# Reshaping a minibinder against a phage nucleotidyltransferase

The target is a nucleotidyltransferase, or possibly one domain of it, from an unclassified tailed phage of the class Caudoviricetes. Its binding site is a largely hydrophobic helical face, bordered by strands and loops. The binder was a minibinder of three helices and 90 residues.

Target sequence: MTHLADHSAALSFATKRASEDIEAAGFRPLFKQPTGSAFYGKDDPGDYDVLVLIRDSNAPDGHDIFSQGDGMPGYRPNDMLGFIEAMKPLGYADCGEDGNTSGGNTDEEDYHGSWCALRREFAGKTLNILATTDVIWYYRQAASTALCRQMAEEFSIFPGKEEFVGVFRAVREGINPFTGEKED

Starting binder: MSRIEELRERFLKQKKYLFKLGKEAMELFAKRLKSDDDDDDDDDLDEKAEKIFETLQEVLENMFEIFVELLKFNGKGDPVDFYEIFFGPR

Folding the sequences together gives this model.
């Protein structure tokens, strides 16, 4: 007995649209995958979420993954502001202009620096792109996504409920959900 | 066994452990949320939660080291599909 809906077709189209729009904006979507409540099986999600690791199309091959976000010297990819401005003519709005209330526990200092959330109309709902140039950030989001989906499937519980809070916050952001404190 | 396959096997082993820890954390949170008792049980749950979250971070760091090694193959003709690593074959 499961209460989880299957949105895999819509998420596949959303992922393709996000990838095509990012390329049209002059960036490379190096890694991409579905995430969020639709991916976890919410019955009537308001949006389709896509996680993407991006680089400037002119970034050197091979070194751009390791030359940012971890202190390695080398090429620095474009910051999020350049990416956001390039995406706006394609119909995207910056979620950060609304106070970035949808993401929860985000590092406000890194918003526009290493990651952003962009949204547009898509198939009567919202396409939300969680884009980052930080491979560690991407990894944490991907790991949280995998664990939350696997737990939702095993327990037939919609992700985002309090039962999932500790796992989600600990894996994605390194936060103890009982204290709200980030592990250093 | 090839280097890529060895790394994938290690990643999957750590992911299985991560899932086990995640289940324990979720069960602990469910117990904590259902407890209306204002007694010492909540302090014991908080201590267990701290330990589990520390262990989760260690496992995530181990998995990240493997993830970084796998990234080195992504431009070398043996592409690594990270969706497949986290979720398995489609």
């Amino acid at each position: 007995m499961t209460h989880l809906a299957d949105h895999s077709a819509a998420l596949s189209f959303a992922t393709k649209r996000a990838s095509e729009d990012i390329e049209a904006a002059g960036f490379r979507p190096l890694f991409k995958q579905p995430t969020g409540s639709a991916f976890y099986g919410k019955d009537d999600p308001g949006d389709y979420d896509v996680l993407v690791l991006i680089r400037d199309s002119n970034a050197p091959d091979g070194h751009d993954i390791f030359s940012q976000g971890d202190g390695m010297p080398g090429y620095r990819p474009n910051d999020m502001l350049g990416f956001i401005e390039a995406m706006k003519p394609l119909g995207y709005a910056d979620c950060g202009e609304d106070g970035n209330t949808s993401g929860g526990n985000t590092d406000e200092e890194d918003y526009h620096g290493s990651w952003c959330a962009l949204r547009r109309e898509f198939a009567g709902k919202t396409l939300n792109i969680l884009a980052t140039t930080d491979v560690i950030w991407y990894y944490r989001q991907a790991a949280s996504t995998a664990l939350c989906r696997q737990m939702a499937e095993e327990f037939s519980i919609f992700p985002g409920k309090e039962e999932f809070v500790g796992v989600f916050r600990a894996v994605r952001e390194g936060i103890n959900p009982f204290t709200g404190e980030k592990e250093d | 066994m090839s280097r890529i396959e060895e790394l994938r096997e290690r990643f999957l082993k750590q992911k299985k452990y991560l899932f086990k820890l995640g289940k324990e954390a979720m069960e602990l949170f469910a117990k904590r949320l259902k407890s209306d008792d204002d007694d010492d049980d909540d302090d014991d749950l908080d201590e267990k939660a701290e330990k589990i979250f520390e262990t989760l971070q260690e496992v995530l760091e181990n998995m990240f080291e493997i993830f970084v090694e796998l990234l080195k193959f992504n431009g070398k003709g043996d592409p690594v599909d990270f969706y497949e690593i986290f979720f398995g074959p489609r």

All structures and binding effects described here were computed, and none was measured. Each mutant was built on and compared with the parent, meaning the best design up to that point. Substitutions always refer to the binder.

## The long helices

The first mutant was L60N, in helix 2. The leucine rested against target R140 and V171, and its backbone hydrogen-bonded to target Y139. Binding after L60N was predicted to be far weaker. No reliable arrangement of the complex emerged, probably because a polar amide could not replace a hydrocarbon side chain at this spot.

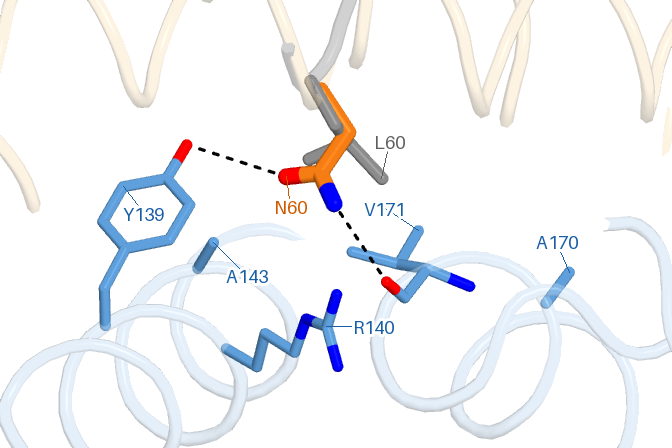
L60N near target Y139, R140 and V171, with the old side chain gray, the new one orange and the target's residues blue. The close-ups each come from a single predicted structure, whose polar contacts are dashed; some don't hold up in repeat predictions, and the text doesn't count them.

K23E+F64W changed a helix 1 lysine that lay on target F155 and a helix 2 phenylalanine that covered target I136 and Y139. In the prediction, the pair strongly disfavored binding. W64 kept those neighbors and added target F66 and V135, while E23 sat close to the like-charged target E154. Charge repulsion was a plausible cause, though the bulk of tryptophan could also have contributed.

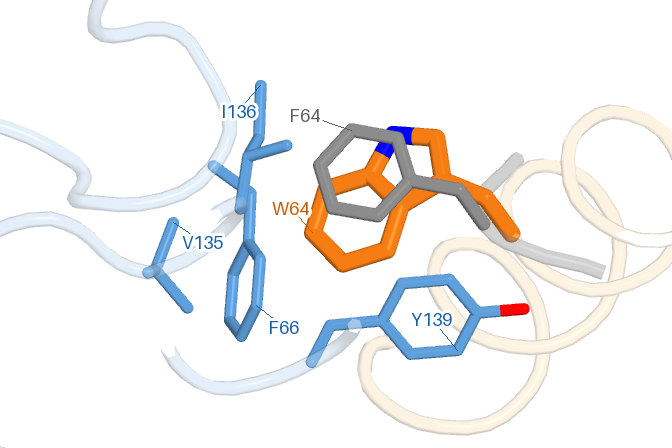
F64W among target F66, V135, I136 and Y139.

D46T replaced a helix 2 aspartate that only grazed target F178. With D46T, computed binding came out about equal to the parent's. The threonine made no lasting contact, suggesting that this peripheral position contributed little.

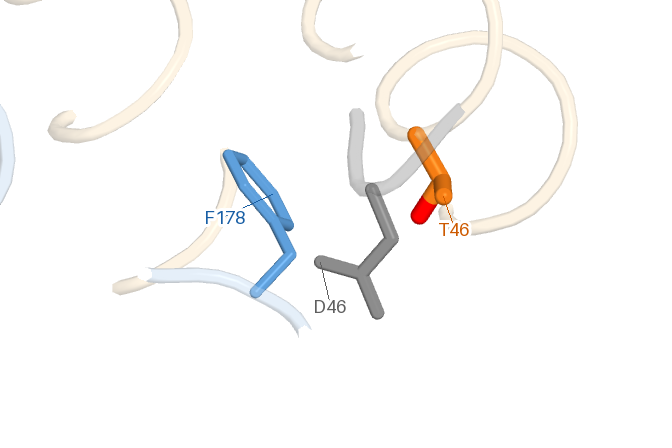
D46T beside target F178.

F19S altered a helix 1 phenylalanine that lay against target L147 and Q150. Taking on the serine led to a large predicted loss of binding. The binder could no longer be placed with confidence, likely because so small and polar a residue left a hydrophobic patch uncovered.

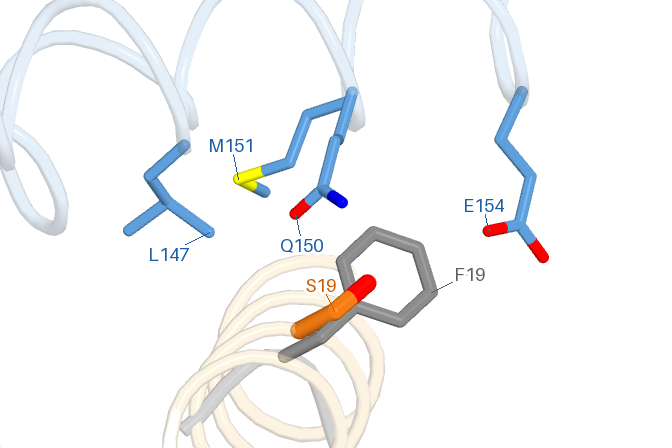
F19S facing target L147, Q150 and M151.

## The flanks, from the N176 loop to the F31 strand

E50S+F87W involved both flanks. In helix 2, E50 hydrogen-bonded to target N176, and in helix 3, F87 nestled among target Q33, F39, T145 and A146. After both substitutions, the binder was expected to bind more loosely. S50 kept the hydrogen bond, whereas W87 exchanged Q33 and T145 for target R149, and binder K23 lost target F155. The larger ring may have fitted poorly, but neither substitution was tested alone.

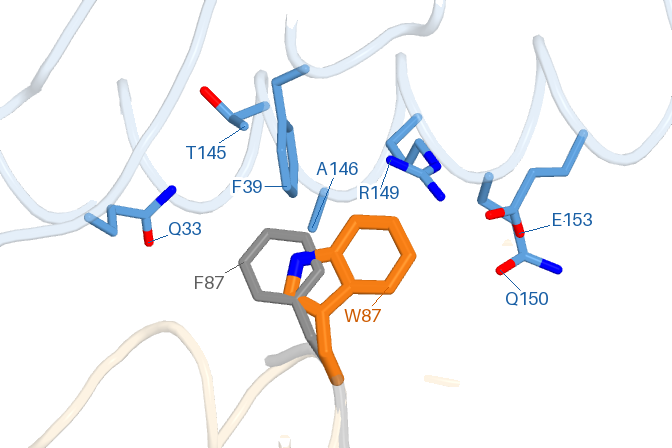
F87W near target Q33, F39, T145, A146 and R149.

L71V shortened a leucine near the end of helix 2 that touched target F31 and I65. Modeling suggested that the binder gained affinity, and this mutant became the parent. The valine retained F31 and met target F66 in place of I65. A compact hydrophobic residue may have sat more comfortably between the two rings, although the contacts alone did not explain the gain.

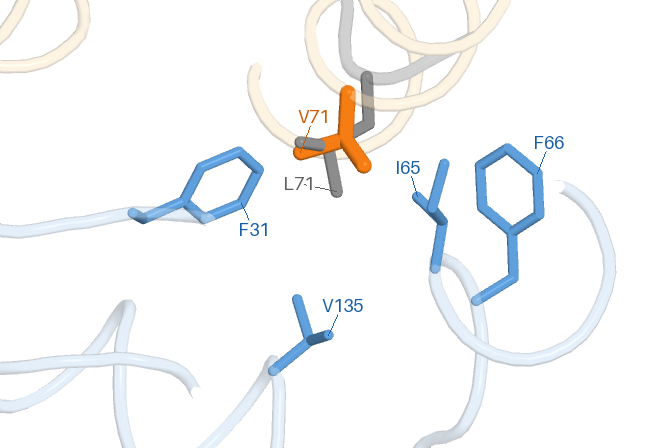
L71V among target F31, I65, F66 and V135.

## The helical face around Y139 and L147

M63S replaced a helix 2 methionine that leaned on target Y139. Binding after M63S was computed to be weaker. The serine hydrogen-bonded to Y139, but the backbones of binder L60 and F64 lost their bonds to that tyrosine, and L60 parted from target R140. The new polar contact apparently did not repay the disturbance around it.

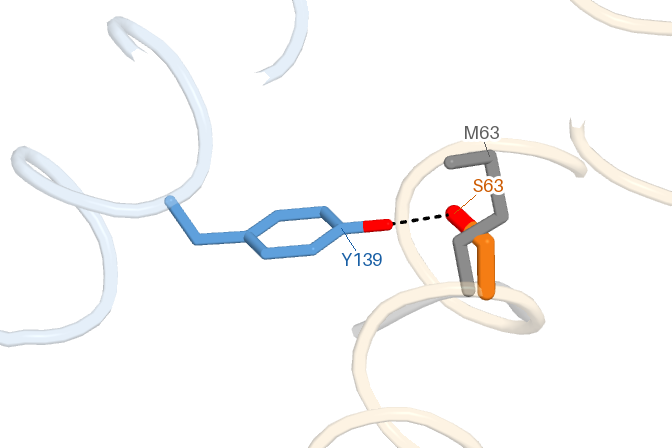
M63S next to target Y139.

F19H exchanged one ring for another where the parent's phenylalanine covered target A146, L147 and Q150. The substitution was predicted to disfavor binding heavily. Histidine kept L147 and Q150 and reached target M151, but left A146. Together with the serine result, this suggested that the patch needed a large nonpolar surface, which a smaller, polar ring could not supply.

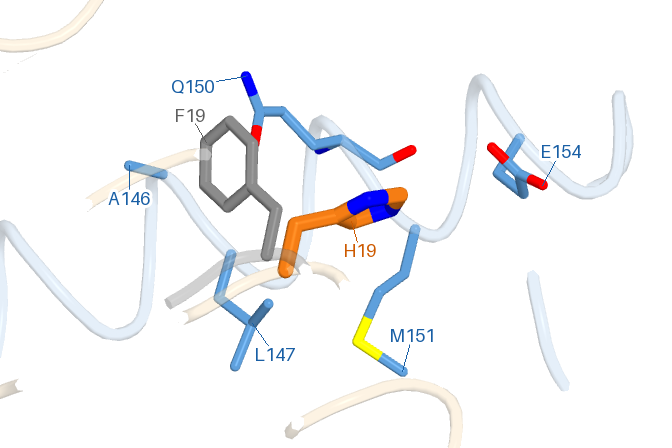
F19H against target A146, L147, Q150 and M151.

G22E+K72F changed two residues with only glancing contacts: G22 in helix 1 with target L147 and M151, and K72 in helix 2 with target F66. Modeled binding came out far weaker than for the parent. F72 found no stable partner. E22 pressed against L147 and M151, while binder K23, M26 and L33 each lost a contact. A charged side chain wedged against a hydrophobic surface may have displaced helix 1, though the pairing left the blame uncertain.

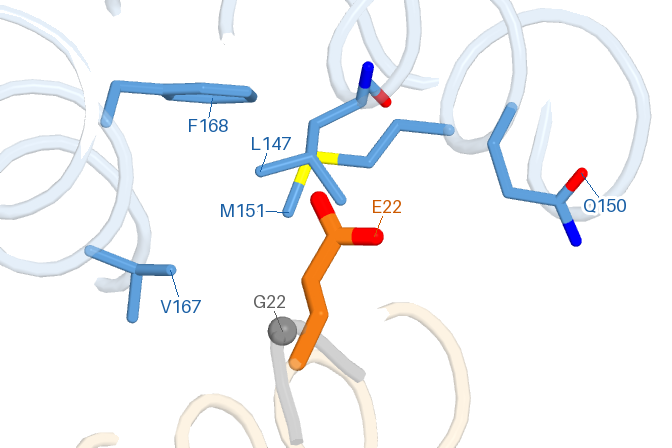
G22E facing target L147, M151 and V167.

F19N+L60W combined substitutions at the phenylalanine on target A146, L147 and Q150 and the leucine by target Y139, R140 and V171. The predicted result was a severe loss of binding, with no trustworthy model of the complex. Asparagine matched the pattern of unfavorable polar residues at 19, so the effect of tryptophan at 60 could not be judged separately.

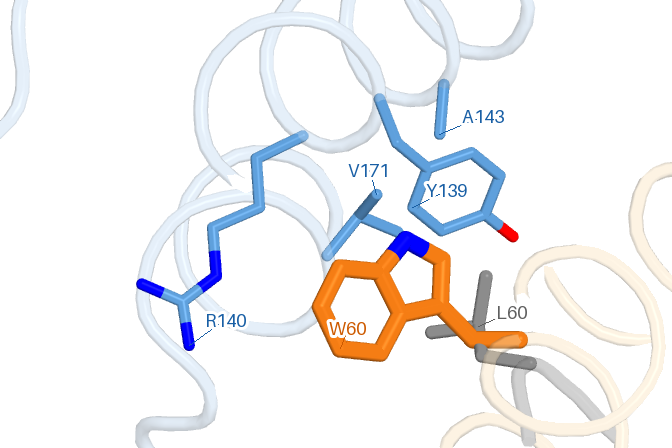
L60W near target Y139, R140, A143 and V171.

In L28F+F86S, helix 1 residue L28 had no regular target partner, while F86 in helix 3 lay across target Y139, A142 and A143. After these substitutions, the binder was expected to bind much more loosely. F28 also stayed clear of the target, and S86 merely brushed target Q33. Binder F87 moved onto the vacated patch, abandoning target Q33 and F39. One ring was probably unable to do the work of two, although an effect of F28 could not be excluded.

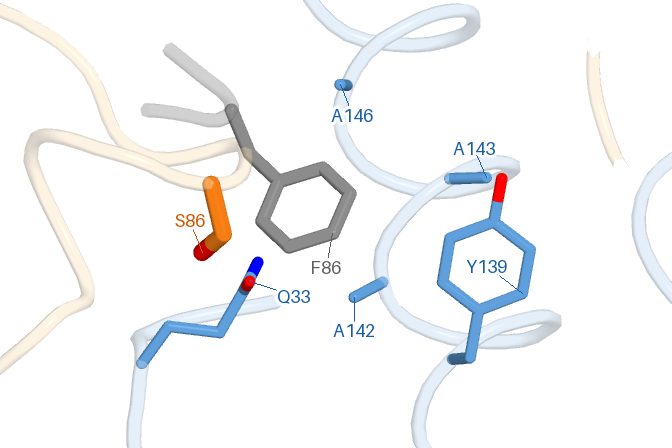
F86S near target Q33, Y139, A142 and A143.

## The rims and the center of the site

L33K placed a positive charge on helix 1, where the leucine touched target E162. Modeling suggested that the binder retained its affinity, and the parent was kept. The lysine formed a salt bridge with E162. At an interface edge, such pairs compete with water, which may explain why this one added nothing.

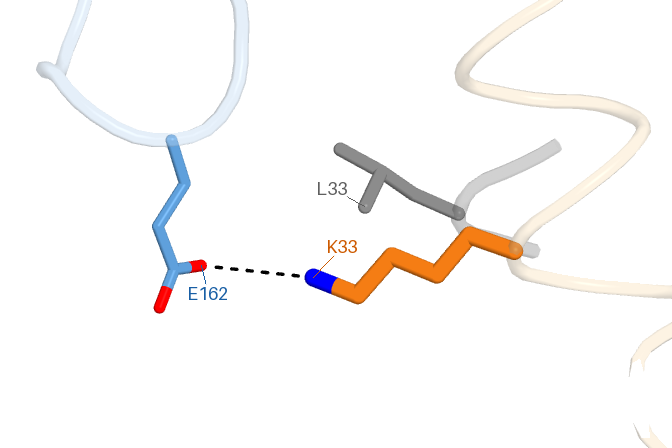
L33K beside target E162.

M63Y put an aromatic ring in place of the methionine on target Y139. Binding after M63Y was predicted to be much weaker, and no dependable binding geometry was found. Since serine had also fared poorly, the position seemed to suit a flexible, medium-sized hydrophobic chain, with tyrosine probably too bulky.

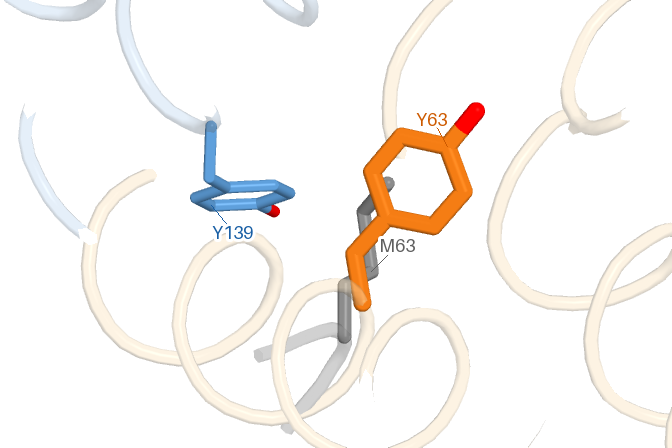
M63Y next to target Y139.

L60Y enlarged the leucine that touched target R140 and V171 and bonded through its backbone to target Y139. The calculation indicated that this strongly disfavored binding. As with both earlier mutants at 60, the binder's placement was uncertain. The space appeared to demand both the size and the nonpolar character of leucine.

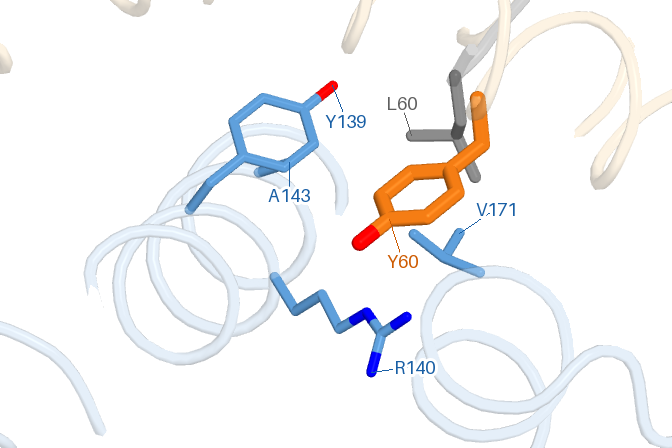
L60Y among target Y139, R140, A143 and V171.

F64K+N74W changed the phenylalanine on target I136 and Y139, along with an asparagine in the loop after helix 2 that skimmed target F31. With this pair, predicted binding came out stronger than for the parent, and both substitutions were carried forward. K64 preserved the contacts with I136 and Y139, presumably through its hydrocarbon stem, and kept the backbone hydrogen bond. W74 spread over target L30, F31, H63 and I65. Elsewhere, binder E27 reached target F155 and V71 reached V135, while a few contacts were lost, including the hydrogen bond from binder Q57 to target R140. The tryptophan's added coverage was a plausible source of the gain, but no mutant isolated it.

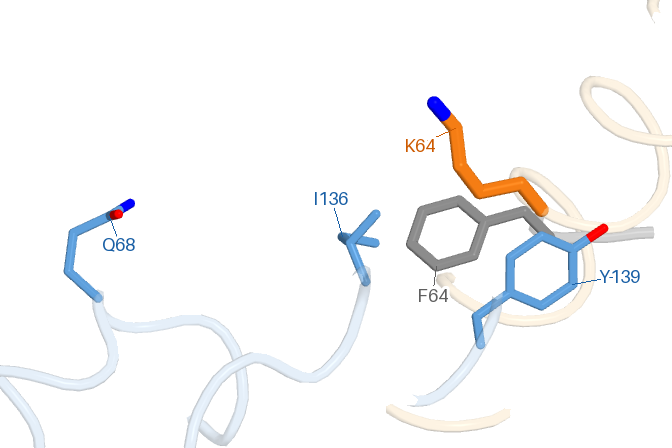
F64K near target Q68, I136 and Y139.

L33R was made on this new parent, whose leucine lay against target E163. Taking on arginine produced essentially no change in predicted binding, and the substitution was not kept. R33 formed a salt bridge with E163, while binder F53 regained target N176 and binder F29 lost target G166. As with lysine, an ion pair at this edge seemed worth about as much as the leucine's contact.

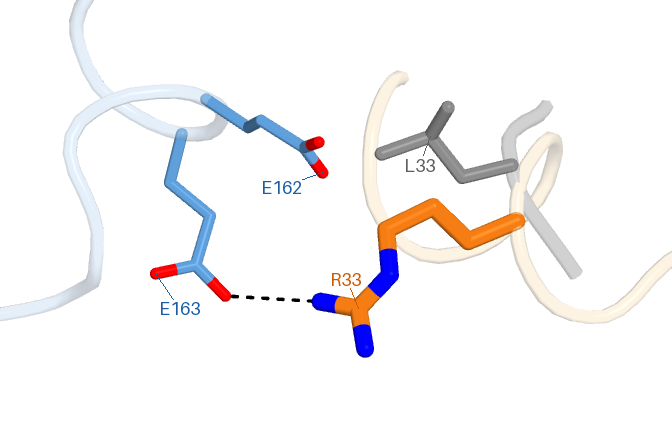
L33R beside target E162 and E163.

## The interface as a whole

The best design was L71V+F64K+N74W. Its predicted binding was far better than that of the starting binder, and its interface was modeled with confidence.

Final binder: MSRIEELRERFLKQKKYLFKLGKEAMELFAKRLKSDDDDDDDDDLDEKAEKIFETLQEVLENMKEIFVELVKFWGKGDPVDFYEIFFGPR

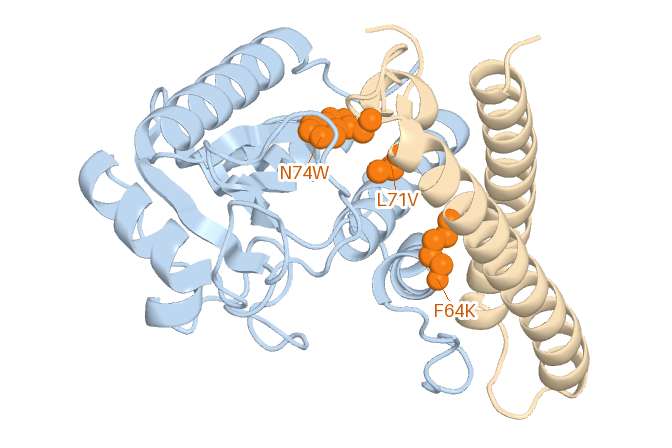
The whole final complex, with the target pale blue, the binder pale orange and the side chains that differ from the start as orange spheres.

Against this target, the predictions favored closely fitted hydrophobic side chains on the helical face: binder F19 over target A146 and L147, L60 against V171, and M63 on Y139. Smaller polar residues were disfavored at all three positions, as was tyrosine at 60 and 63. Evidence from paired substitutions also supported keeping phenylalanine at 86 and 87. Binder M26, F29, F53, F67 and Y83 supplied further packing but were never varied.

Near the target's F31 strand and neighboring loop, the predictions favored a compact valine at binder position 71, and tryptophan at 74 together with lysine at 64. Positions 33 and 46 tolerated the changes tried, and salt bridges from 33 brought no computed benefit. Glutamate at 22 or 23, facing the target's hydrophobic patch or its E154, appeared best avoided, although each was tested only alongside another substitution.